# Nanobody designs against a Hymenobacter J domain-containing protein

Target, a J domain-containing protein from Hymenobacter: MKEPPLQSYRARYAAFLLRWAQFSPALPKYYAALAQDRLRQKGHYGITDQQLYSLKNDGNMPDNPAIVDVLEELAKQYHPDKIRSEKDARKFLRTWEPRPGRKVQAALQAAA

Starting nanobody, numbered sequentially along the chain: EVQLVESGGGLVQAGGSLRLSCVASGINVDDNVMAWYRQPPGNERDWVATILFSMIYYADSVKGRFTVSRDNAKNTLYLQMNSLEPEDTATYYCWDDNNGIWGQGTLVTVSS

Structure prediction before any mutation:
């Protein structure tokens, strides 16, 4: 018997990681400053450079999905040839372990 | 079409071990968020464990006794169950969280 579909936090985190693994190698060197400019243009304020770095370096999924969208835009603009295919991103994720912040870690454990 | 088929259930004495298999078709078990659930007789379905790329999460009641693994070549998810207790008696289900699909289940009976 199927349960009603509920969007699991773990499934949302997996989707985030798959996007991240595709675009993160293609981010330009000064991506944080570029991302801040675009986020402000889209009406998103109060995002710190540290939040952007923890996303890229540690796989820390942000609460605001616009952050991921903006970073993906920058990757596609600056180094589209470095974007991983979905197949290569999945291969990378099978051996790489993210280190998200405490909020994300607690949600992953509790999302059962 | 996605299908999950569990096997390996049976009758085992307390303290014993059993390995369950979940053979998938229509998906790749390494690509999806996969889980094990169990339904004790006359009770609701309980979460047992989840595997998400390189990360594995366990319910407190099974930590240290149960191990989830995958075999990509056989497109199979495994649940190794050690130190079985009568409270582990249940029908065990494989779950594909990405598609919301259950297997048919395999019955495990642990006798005292």
């Amino acid at each position: 018997m199927k349960e009603p579909p509920l969007q699991s936090y773990r499934a949302r985190y997996a989707a985030f990681l798959l996007r991240w693994a595709q675009f993160s190698p293609a981010l330009p060197k000064y991506y944080a400053a570029l991302a801040q400019d675009r986020l402000r243009q889209k009406g998103h304020y109060g995002i710190t450079d540290q939040q952007l770095y923890s996303l890229k370096n540690d796989g820390n999924m942000p609460d605001n999905p616009a952050i991921v969208d903006v970073l993906e835009e920058l990757a596609k603009q600056y180094h589209p040839d470095k974007i991983r295919s979905e197949k290569d991103a999945r291969k990378f994720l099978r051996t790489w372990e993210p280190r998200p912040g405490r909020k994300v870690q607690a949600a992953l454990q509790a999302a059962a | 079409e996605v299908q999950l088929v569990e096997s390996g259930g049976g009758l085992v004495q307390a303290g014993g071990s059993l390995r369950l298999s979940c053979v998938a078709s229509g998906i790749n078990v390494d690509d999806n968020v996969m889980a094990w659930y169990r339904q004790p007789p006359g009770n609701e379905r309980d979460w047992v464990a989840t595997i998400l790329f390189s990360m594995i999460y366990y319910a407190d009641s099974v930590k240290g006794r149960f191990t989830v693994s995958r075999d990509n070549a056989k497109n199979t998810l495994y649940l190794q169950m050690n130190s079985l207790e009568p409270e582990d008696t249940a029908t065990y289900y494989c779950w594909d969280d990405n598609n919301g699909i259950w297997g048919q289940g395999t019955l495990v009976t642990v006798s005292s």

All structures here were modeled, so every effect on binding is a prediction and not a measurement.

1. The binder mutations Asp31Gln in CDR1 and Thr50Glu and Ser54Val in CDR2 gave a far poorer predicted binder than the starting design. Asp31 had formed a salt bridge with target Arg94, Thr50 had rested against target Arg10, and Ser54 had hydrogen-bonded to the backbone of target Trp96. Glutamine lacks the charge and valine the hydroxyl, but the mutant could not be placed reliably, and no single mutation could be blamed.

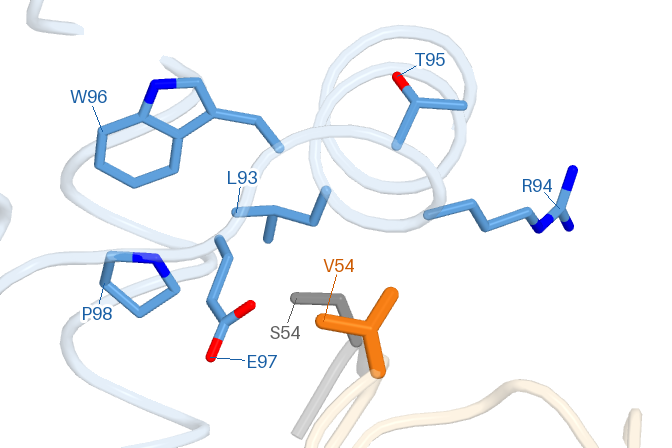
Ser54Val beside target Leu93, Trp96 and Pro98, with the old side chain gray, the new one orange and target residues blue. In every panel, a dashed line is a polar contact in that particular model; some don't hold up in repeat predictions, and the text doesn't count them.

2. Leu52Ala in CDR2, with Gly100Asp in CDR3, came out far behind in the prediction. Leu52 had lain against target Arg10, Tyr13 and Ala14, while Gly100 had no consistent contact. Alanine may have left a gap along that helix, although no dependable binding mode emerged and the two mutations were not separated.

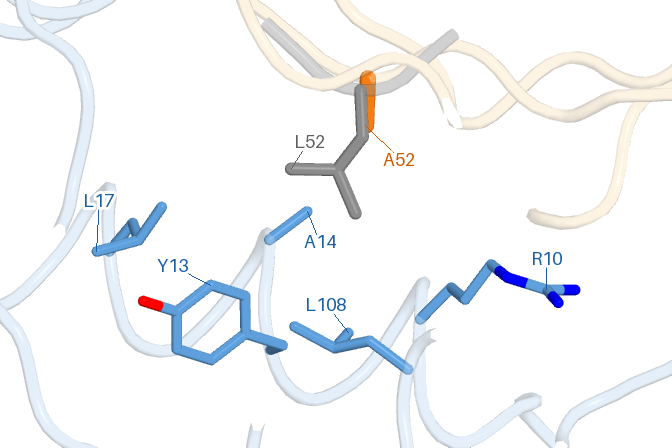
Leu52Ala near target Arg10, Tyr13 and Ala14.

3. The CDR2 mutant Tyr57Leu was predicted to bind more tightly and replaced the starting design as the incumbent. Tyrosine had touched target Arg10 and Leu108. Leucine kept only Leu108, and the binder's framework Trp47 gained a contact with target Gln109. A compact hydrocarbon side chain probably suited Leu108 better and let its neighbors settle closer.

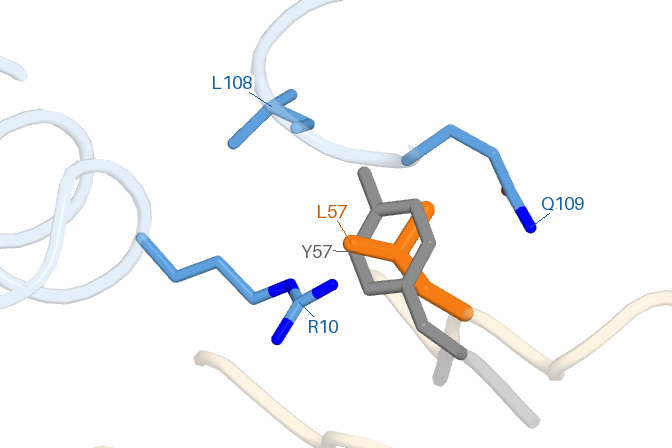
Tyr57Leu with target Arg10, Leu108 and Gln109.

4. Phe53Ser, also in CDR2, was strongly disfavored by the calculation. The ring had covered target Ala14, Leu17 and Leu93, a nonpolar patch spanning two helices. Serine traded all of that for a hydrogen bond to the Leu93 backbone, apparently a poor return for the hydrophobic surface left uncovered.

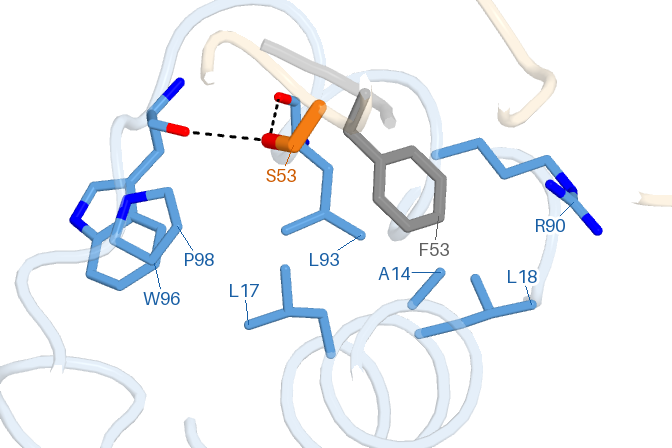
Phe53Ser among target Ala14, Leu17 and Leu93.

5. Leu57Gln was predicted to bind much more weakly. Glutamine still touched target Leu108 and added a hydrogen bond to target Gln109, while binder Tyr37 and Thr50 picked up contacts nearby. However, binder Trp47, Thr50 and Leu52 all lost their packing against target Arg10. The polar side chain seemed to shift the binder toward the target's C-terminal end at the expense of more useful contacts.

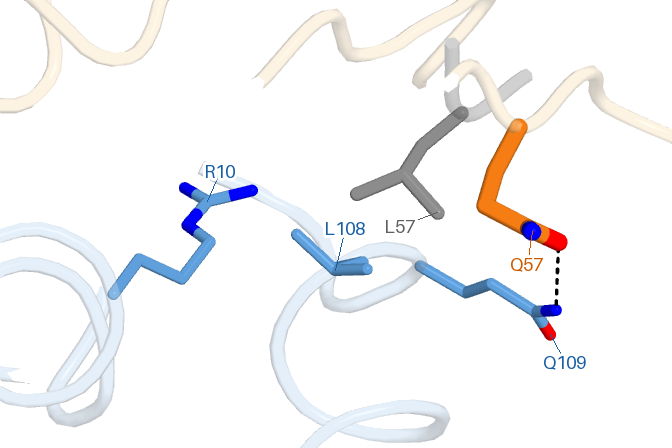
Leu57Gln with target Arg10, Leu108 and Gln109.

6. Together, Asp97Glu and Asn98Ile in CDR3 left predicted binding about the same, and neither was kept. The longer glutamate preserved aspartate's hydrogen bond to target Ser8. Position 98 had no lasting contact as either residue, so the added hydrophobic group had nothing evident to cover.

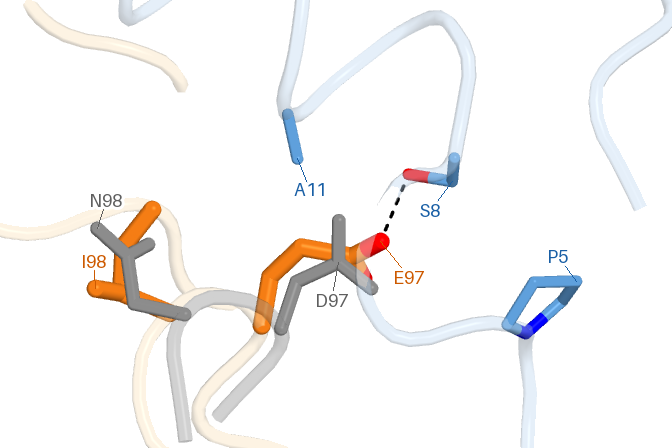
Asp97Glu and Asn98Ile near target Pro5, Ser8 and Ala11.

7. Val33Phe in CDR1 was expected to hurt badly. Valine had sat against target Arg10 and Ala11, and phenylalanine extended this to Ala14, but the hydrogen bond from binder Asp97 to target Ser8 disappeared. The ring may have been too bulky for a spot so close to the helix.

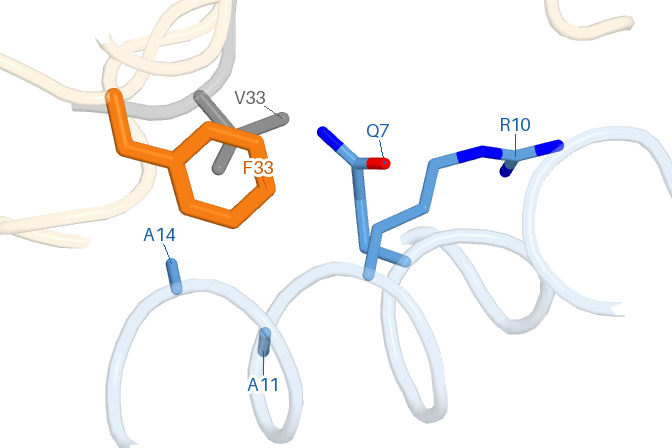
Val33Phe against target Arg10, Ala11 and Ala14.

8. Combining Asp31Phe, Val33Ala and Phe53His produced a much poorer predicted binder. Phe31 still touched target Arg90 but lacked the backbone hydrogen bond and salt bridge that Asp31 made with it in the incumbent. Ala33 no longer reached target Ala11. His53 kept phenylalanine's partners and hydrogen-bonded to the backbone of target Ala14, but put a polar ring on a nonpolar patch. Any of these changes could have outweighed the contacts gained by binder Trp47 and Asp97.

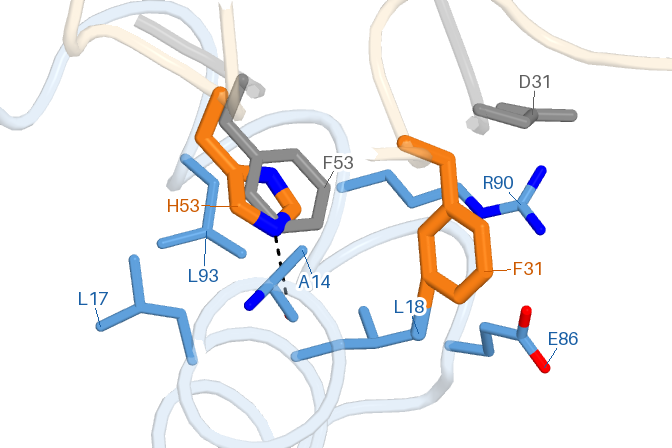
Phe53His and Asp31Phe near target Ala14, Leu17, Arg90 and Leu93.

9. Met55Leu and Ile56Thr in CDR2, together with Asp97Glu, came out ahead in the prediction, and all three were carried forward. Met55 had packed against target Tyr13 and Pro98, whereas leucine only grazed Tyr13, Glu97 and Leu108 of the target. Position 56 made no regular contact before or after, and binder Glu97 kept the bond to target Ser8. These contacts did not explain the gain.

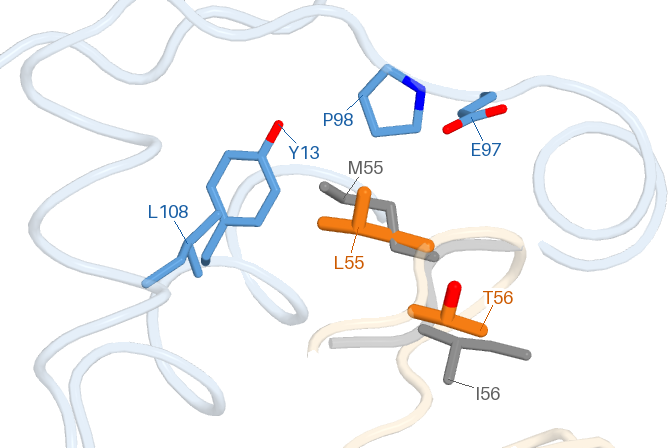
Met55Leu and Ile56Thr near target Tyr13, Glu97, Pro98 and Leu108.

10. The mutant carrying Leu52Asp, Phe53Pro and Leu55Val fell far behind the incumbent in the prediction. No trustworthy complex was obtained. Leu52 and Phe53 had covered the nonpolar surface around target Tyr13, Ala14 and Leu17, with Leu55 at its edge. Burying a charge there would be costly, and proline removes the ring and restricts the loop, though the individual effects remained unknown.

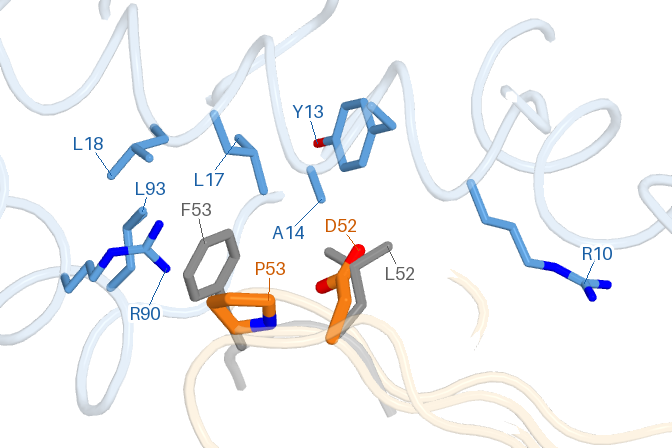
Phe53Pro and Leu52Asp laid onto the earlier design's pose, near target Arg10, Tyr13, Ala14 and Leu93.

11. Leu57Val was a poorer predicted binder. Valine kept target Leu108 and added Gln109, and binder Leu55 settled against target Tyr13 and Pro98, so lost contacts were not the explanation. The shorter, beta-branched side chain may simply have fitted Leu108 less well.

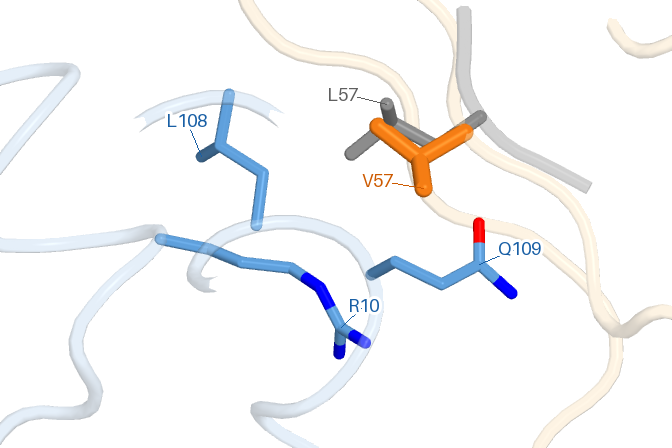
Leu57Val with target Arg10, Leu108 and Gln109.

12. The calculation disfavored Asp30Arg in CDR1 combined with Leu57Val and Ala59Lys in CDR2. Arg30 replaced a salt bridge to target Arg94 with two positive charges close together. Val57 again touched target Leu108 and Gln109. Lys59 lost alanine's faint contact with Gln109, which gained a hydrogen bond from binder Asp60. Repulsion was a plausible cost, but Leu57Val alone had already fallen behind, so the other mutations' effects were unclear.

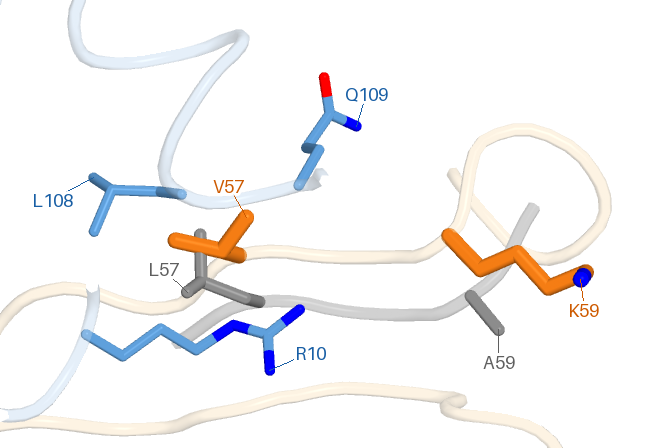
Leu57Val and Ala59Lys near target Arg10, Leu108 and Gln109.

13. With Asp30Glu and Leu57Glu, the nanobody was predicted to bind far more weakly. Glu30 retained the salt bridge to target Arg94, but Glu57 only brushed target Arg10, Leu108 and Gln109. Binder Trp47 lost Arg10 and Gln109, and binder Tyr58 lost its backbone hydrogen bond to Gln109. A new salt bridge from binder Glu97 to Arg10 did not compensate. Given the glutamine result, polarity at 57 was the likelier cause, though it was not isolated here.

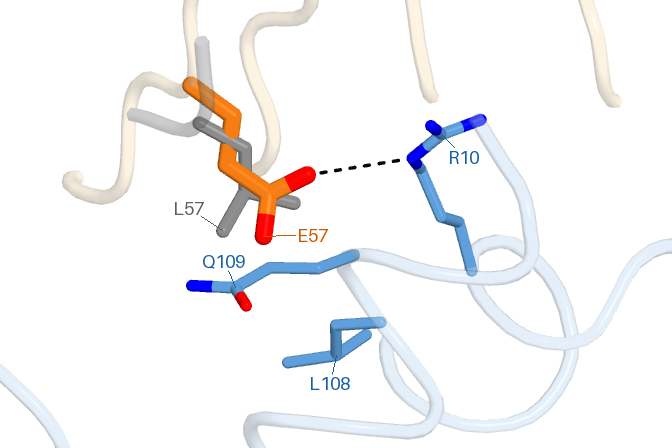
Leu57Glu with target Arg10, Leu108 and Gln109.

14. Asp31Tyr paired with Gly100Asn was expected to hurt. Tyrosine kept the packing and backbone hydrogen bond with target Arg90 but could not form the salt bridge, and binder Asp30 stopped packing against target Arg94. Asn100 lost glycine's marginal contact with target Pro5. The cost could have come from either position.

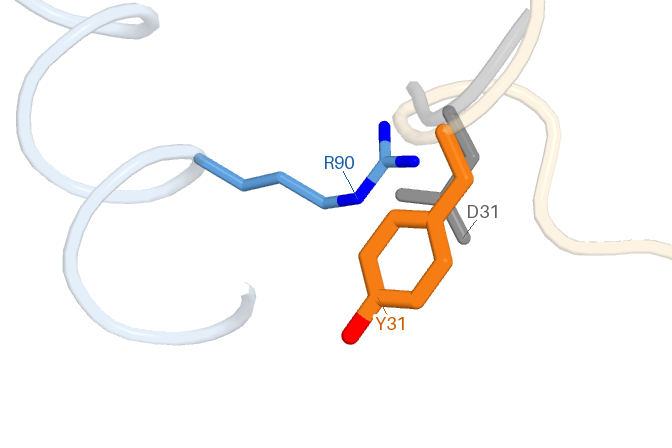
Asp31Tyr beside target Arg90.

15. Asp31Glu made little difference in the prediction, and the incumbent stayed. Like tyrosine, glutamate kept the packing and backbone bond with target Arg90, while the salt bridge and binder Asp30's packing on target Arg94 were lost. Those losses alone therefore seemed insufficient to explain the previous mutant, where the ring, the missing negative charge or Gly100Asn may have mattered more.

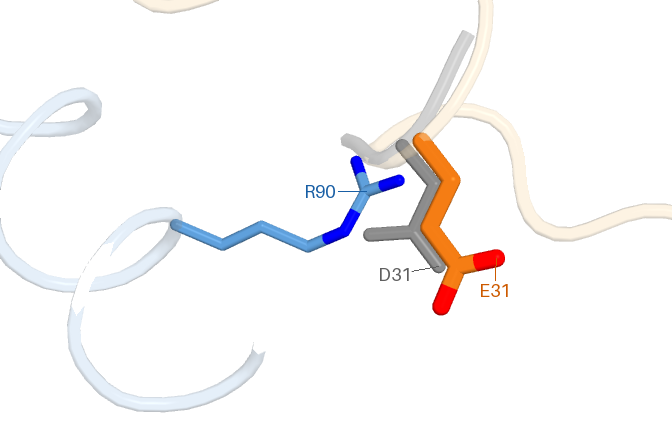
Asp31Glu beside target Arg90.

16. Asn28Thr in CDR1 with Leu52Phe was favored by the calculation and became the incumbent. Position 28 stayed out of regular contact. Phe52 gave up target Arg10 but kept Tyr13 and Ala14, and binder Leu55 now packed against target Tyr13 and Pro98. A broader aromatic face on this helix was a plausible source of the gain, although neither mutation was tried alone.

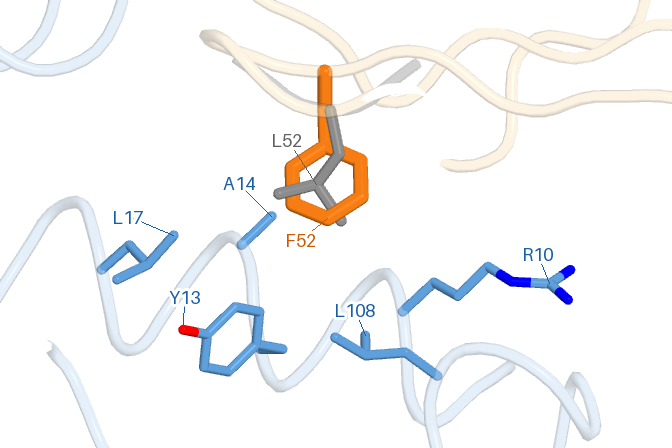
Leu52Phe with target Arg10, Tyr13 and Ala14.

Mutant 16 was the best design overall, a far better predicted binder than the start, with a confidently modeled interface. It carried Asn28Thr, Leu52Phe, Met55Leu, Ile56Thr, Tyr57Leu and Asp97Glu.

Final sequence: EVQLVESGGGLVQAGGSLRLSCVASGITVDDNVMAWYRQPPGNERDWVATIFFSLTLYADSVKGRFTVSRDNAKNTLYLQMNSLEPEDTATYYCWDENNGIWGQGTLVTVSS

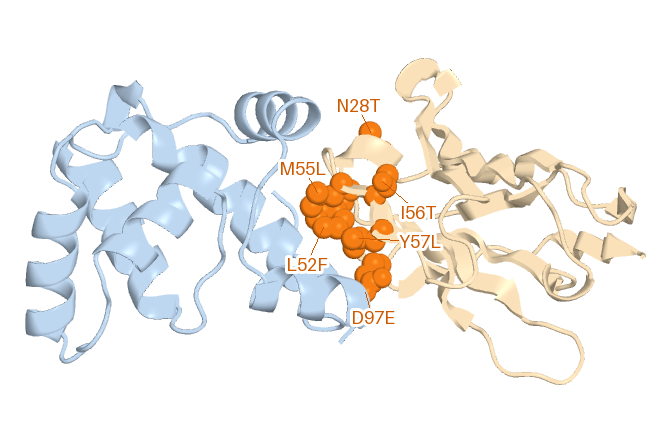
The final complex, with the target pale blue, the binder pale orange and side chains that differ from the start as orange spheres.

Against this target, the predictions favored a hydrophobic CDR2. Binder Phe53 covered target Ala14, Leu17 and Leu93, with Phe52 and Leu55 continuing the surface over Tyr13 and Pro98. Leucine was the best residue tried at 57, opposite target Leu108. Binder Trp47 and Thr50 packed against target Arg10, and valine was preferred to phenylalanine at nearby position 33.

Around that core, the best models held acidic residues at binder positions 30 and 31, facing target Arg94 and Arg90, and either aspartate or glutamate at 97 for target Ser8. Binder Ser54 hydrogen-bonded to the target backbone at Leu93 and Trp96, and the backbone of binder Tyr58 bonded to target Gln109.

The calculation most clearly disfavored serine at 53, glutamine at 57 and phenylalanine at 33. Small or charged residues at 52, aromatic residues at 31 and arginine at 30 also appeared in poorer predicted binders, but only alongside other mutations. Where the hydrophobic core was given up for a new hydrogen bond, the prediction was consistently worse.